Reading a nanobody interface on a Lacimicrobium pullulanase

The target is a pullulanase from Lacimicrobium, and the sequence used here may be just one domain of it.

Target sequence: MKNLFRKTSQLLLLLSVAACSSLPQVITPVSPPDELYLRGVFNWWEAEESFRLYKLSDRLYTAETELIADGQPYDFRIADADWSKGANCGYQDKEADEVIRLNRSVNADCSSINNNFKFTPRETGIYQFFIDFNDVQSPTVKIRRKK

Starting nanobody (VHH, 126 residues): QVQLVESGGGLVQAGGSLRLSCAVSGRTSSIAYDGWFRQAPGKEREFVAGINVNSGRTYVADSAKGRFTISRDNAKNSVYLQMDSLKPEDTALYYCAAQLLRKSRDSDPPTPIIYWGQGTQVTVSS

The site is mostly loops. A stretch from target V41 to F51 carries the aromatic F42, W44 and W45 alongside the acidic E46 and E48, while E64, T65, E66, K118 and I126 lie in strands. Numbering runs sequentially along each chain and follows no antibody scheme.

All the structures, and every effect on binding, come from computed models of the complex and the scoring of their interfaces, not from measurement. Each variant is compared with the parent sequence, meaning the best design up to that point.

The first variant combines Y33K in CDR1 with P109N and P112K in CDR3. Y33 lies against target N43, W44 and E46 and hydrogen bonds to E48, P109 rests on target E64, T65 and I126, and P112 on F42. Predicted binding is greatly reduced. K33 forms a salt bridge with E48 and K112 hydrogen bonds to T65, but N109 finds no steady partner and binder P110 comes off target S50 and F51. Removing an aromatic ring and two prolines may cost more than the new polar bonds repay, though the blame cannot be divided.

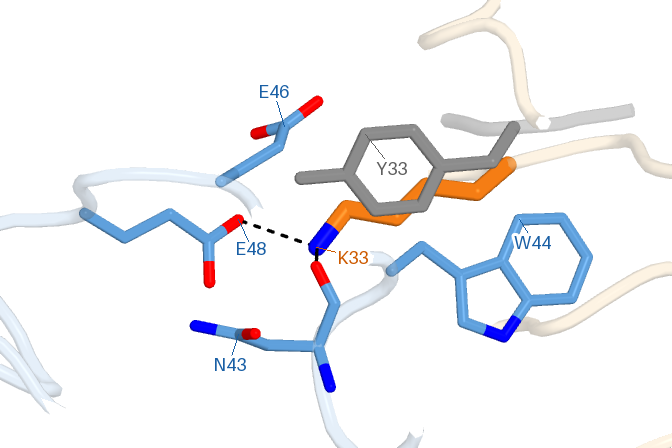
Y33K with target N43, W44, E46 and E48, showing the old side chain in gray, the new one in orange and the target in blue. Dashes in these pictures mark polar contacts in a single prediction; the text goes by what most predictions agree on, which may be fewer bonds.

R57S replaces a CDR2 arginine that forms a salt bridge with target E46. It comes out behind in the prediction. Serine hardly reaches E46, and presumably lacks both the length and the charge this acid favors.

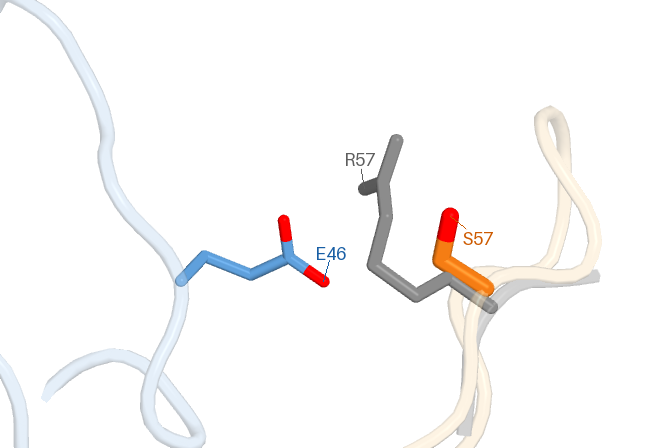
R57S beside target E46.

A32K changes a CDR1 alanine that has no steady contact with the target. The substitution is expected to enhance affinity, and it enters the parent sequence. K32 forms a salt bridge with target E48, so the likely benefit is a new charge pair that sacrifices no existing contact.

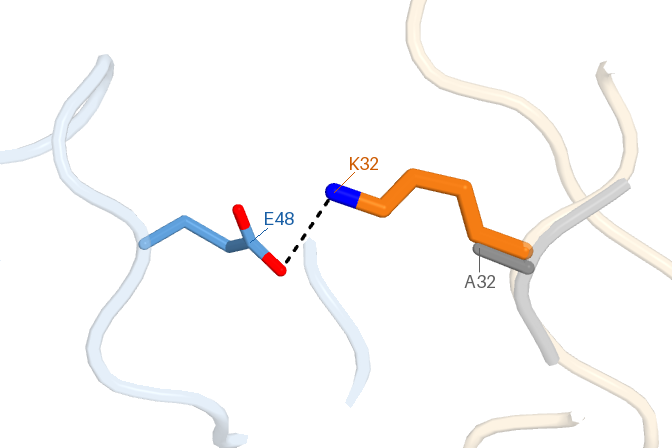
A32K beside target E48.

Y59L, in CDR2, replaces a tyrosine lying against target W45 and W83. The result is a large predicted loss. Leucine keeps W45 but loses W83, which suggests that spanning these tryptophans takes the reach and flat face of a ring.

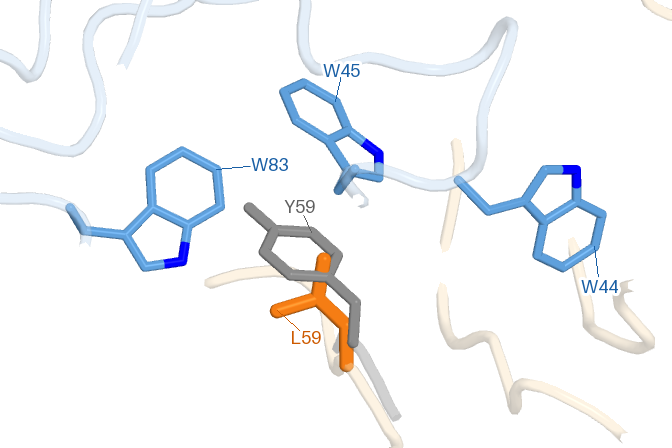
Y59L with target W44, W45 and W83.

Y33M alters the tyrosine that, in the current parent sequence, covers target N43, W44 and E46 and hydrogen bonds to E46 and E48. It falls far behind in the prediction. Methionine still touches W44 and E46, but N43 and the hydrogen bonds are gone. A flexible nonpolar chain apparently cannot replace a ring tipped with a hydroxyl.

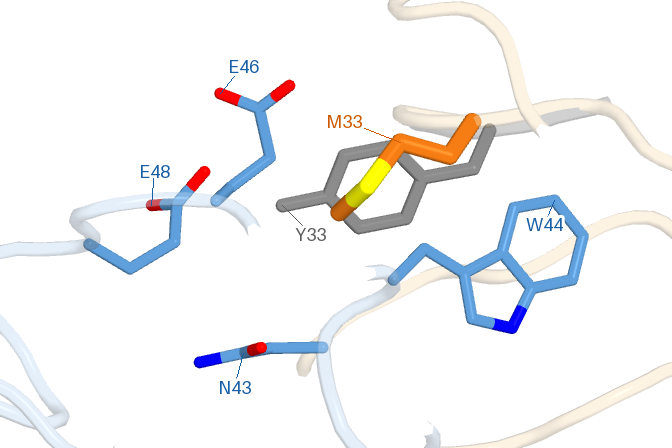
Y33M with target N43, W44, E46 and E48.

The next variant brings together D34L, N54R and P109V. Binder D34 only grazes target W44, N54 has no steady contact, and P109 rests on target E64, T65 and I126. Predicted binding is improved, and all three are carried forward. Yet L34 still only grazes W44, R54 has no steady partner, and V109 sits where the proline did. Elsewhere, binder P112 gains contact with target E66 and binder L101 loses E48. A more positive binder might suit this acidic site, but the contacts offer no clear explanation and no single substitution can take the credit.

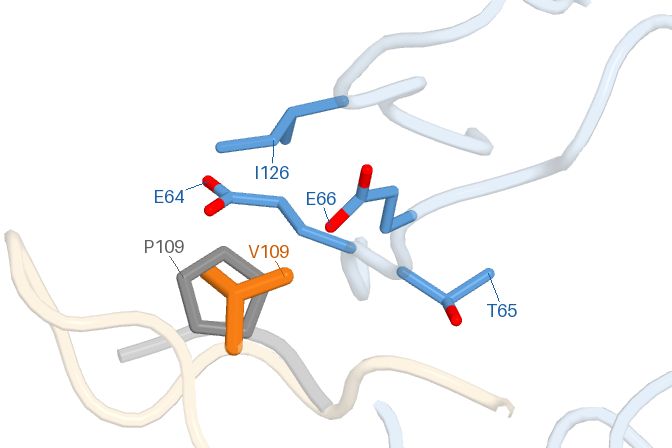
P109V with target E64, T65, E66 and I126.

Q99D shortens a CDR3 glutamine that lies against target W44 and hydrogen bonds to it and to the backbone of F42. This gives a predicted gain, and D99 joins the parent sequence. Aspartate keeps the packing and hydrogen bond with W44 but drops the bond to F42. Binder L101 now reaches target N43 and P112 reaches I68, while binder T111 lets go of E66 and Y33 loses a bond to the N43 backbone. Perhaps the shorter side chain lets CDR3 settle more favorably, although the contacts show a trade more than an obvious advantage.

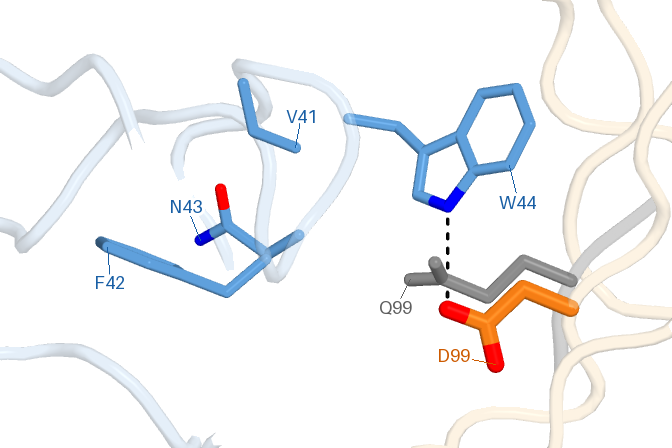
Q99D with target V41, F42, N43 and W44.

D99T then replaces that aspartate, with its packing and hydrogen bond on target W44. Predicted binding drops sharply. Threonine keeps those same contacts, and binder T111 even regains target E66, but binder Y33 and N52 lose their hydrogen bonds to E46. Its branching close to the backbone, which glutamine and aspartate lack, may unsettle the neighboring loops. Shortness and a bond to W44 do not seem to be enough.

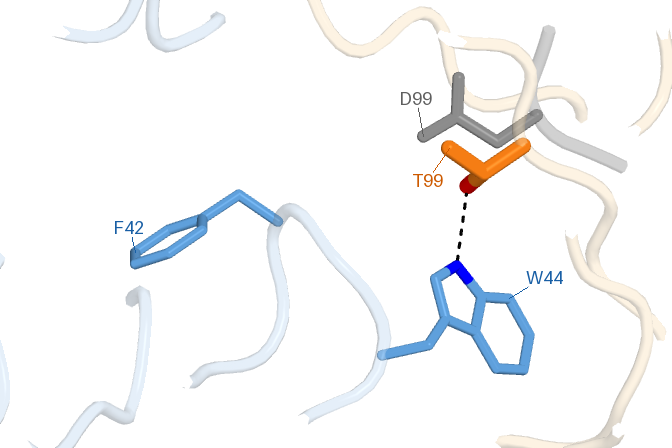
D99T with target F42 and W44.

P112V swaps out the CDR3 proline that now sits on target E66 and I68. It is expected to reduce affinity greatly. Valine has no steady contact with the target despite its similar size, so proline's restraint on the backbone may be what holds this part of the loop in place.

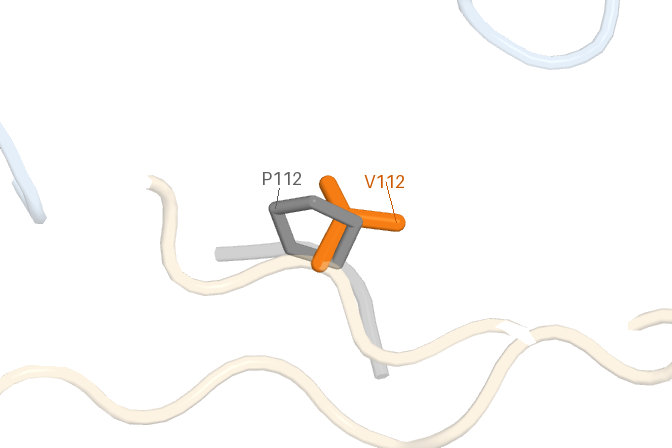
P112V, with the old binder laid onto the new pose and no target residue near enough to draw.

S107T adds a methyl group to a CDR3 serine that just brushes target I126. Predicted binding is essentially unchanged, so the parent sequence keeps serine. Threonine does settle against I126, but this small extra contact seems to count for little.

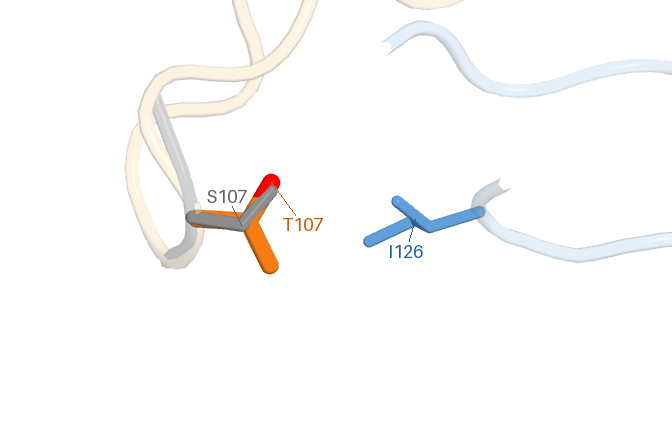
S107T beside target I126.

G35N puts a side chain on a CDR1 glycine that only skims target W44. The variant comes out far behind in the prediction. The model cannot place it on the target with confidence, so there are no new contacts to read. One plausible inference is that glycine leaves room for W44 and asparagine crowds it.

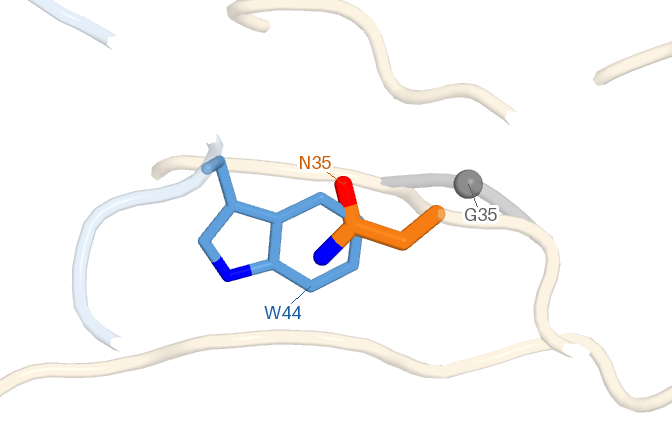
G35N beside target W44, with the variant laid onto the earlier design's pose.

Y33V puts a small branched residue in place of the tyrosine that covers target N43, W44 and E46 and bonds to E46 and E48. A large predicted loss follows, and no reliable binding arrangement emerges. Valine is probably too short to cover that surface, and its side chain has nothing to offer the acids.

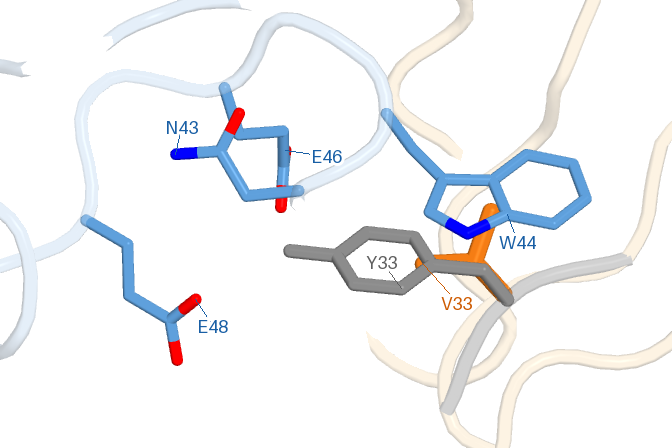
Y33V with target N43, W44, E46 and E48, the variant laid onto the earlier design's pose.

L101P changes a CDR3 leucine that touches target N43 and F51. The prediction puts it about level with the parent sequence, which stays as it is. Proline has no steady contact, and some neighboring packing is lost, while binder D62 touches target N114 and T111 hydrogen bonds to E66. Either these gains compensate or the leucine contributes little.

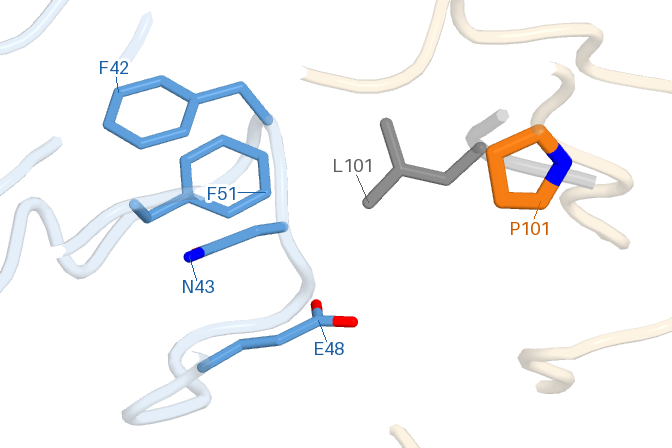
L101P with target F42, N43, E48 and F51.

P110V replaces a CDR3 proline that rests on target S50, F51 and T65 and uses its backbone to hydrogen bond with T65 and E66. Predicted binding shows no real change, and the substitution is not kept. V110 retains only F51, but binder V109 and T111 pick up contacts with E66. The loop seems able to redistribute its hold here, so a residue with many contacts need not be essential.

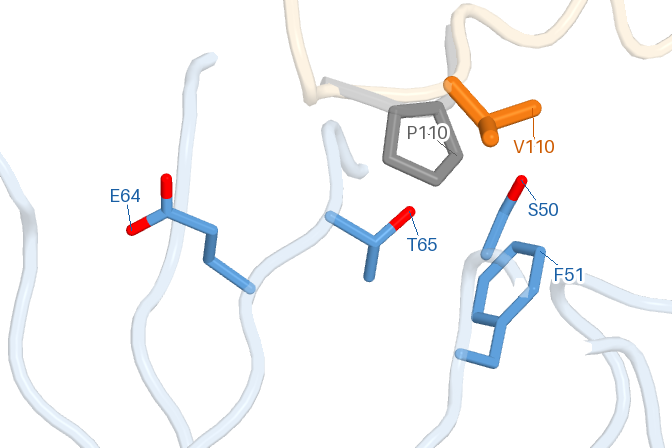
P110V with target S50, F51, E64 and T65.

Y33L tries leucine in place of the tyrosine on target N43, W44 and E46, with its hydrogen bonds to E46 and E48. Predicted binding is much reduced. Leucine keeps N43 and W44 but reaches neither acid, and binder D99 loses its hydrogen bond to W44. Taken with methionine and valine, this suggests that hydrophobic packing alone is insufficient here. Lysine offered a bond to E48 without the ring and also fared poorly, though alongside other substitutions.

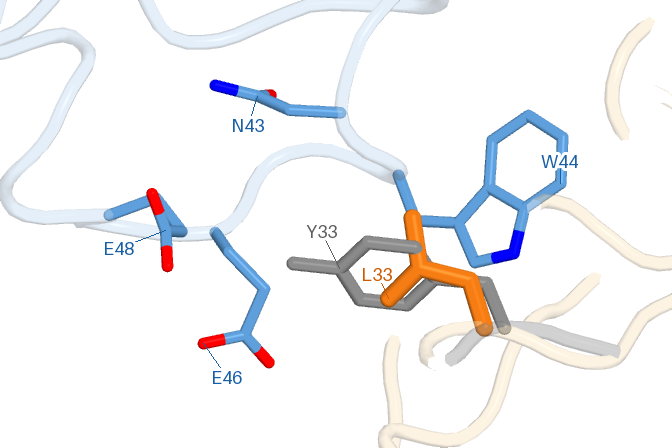
Y33L with target N43, W44, E46 and E48.

The best design overall carries A32K, D34L, N54R, Q99D and P109V. It comes out far ahead of the start in the prediction, and its interface is modelled with confidence.

Final sequence: QVQLVESGGGLVQAGGSLRLSCAVSGRTSSIKYLGWFRQAPGKEREFVAGINVRSGRTYVADSAKGRFTISRDNAKNSVYLQMDSLKPEDTALYYCAADLLRKSRDSDVPTPIIYWGQGTQVTVSS

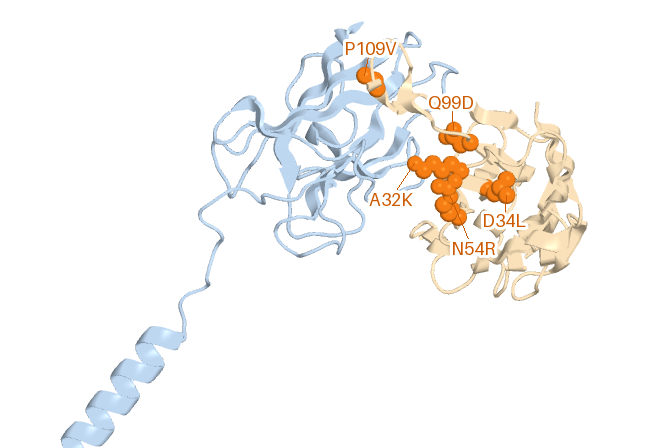
The whole final complex, with the target in pale blue, the binder in pale orange and side chains that differ from the start as orange spheres.

What the predictions favor is aromatic cover for the target's tryptophans and complementary partners for the acids beside them. That means binder Y33 to lie on target W44 while bonding to E46 and E48, Y59 to span W45 and W83, and long positive side chains at 32 and 57 for E48 and E46. Near W44, they favor glycine at binder position 35 and aspartate at 99. In CDR3 they favor proline at 112, against target E66 and I68, while valine is accommodated at 109 and positions 101, 107 and 110 tolerate the substitutions tried.

The binder's framework also takes part, with F37 and F47 against target W44, and E44 and R45 paired with target K118 and D70, but these positions are untested. The changes to avoid, on these predictions, are aliphatic replacements for Y33 or Y59, loss of the charge at 57, added bulk at 35, threonine at 99 and removal of the proline at 112.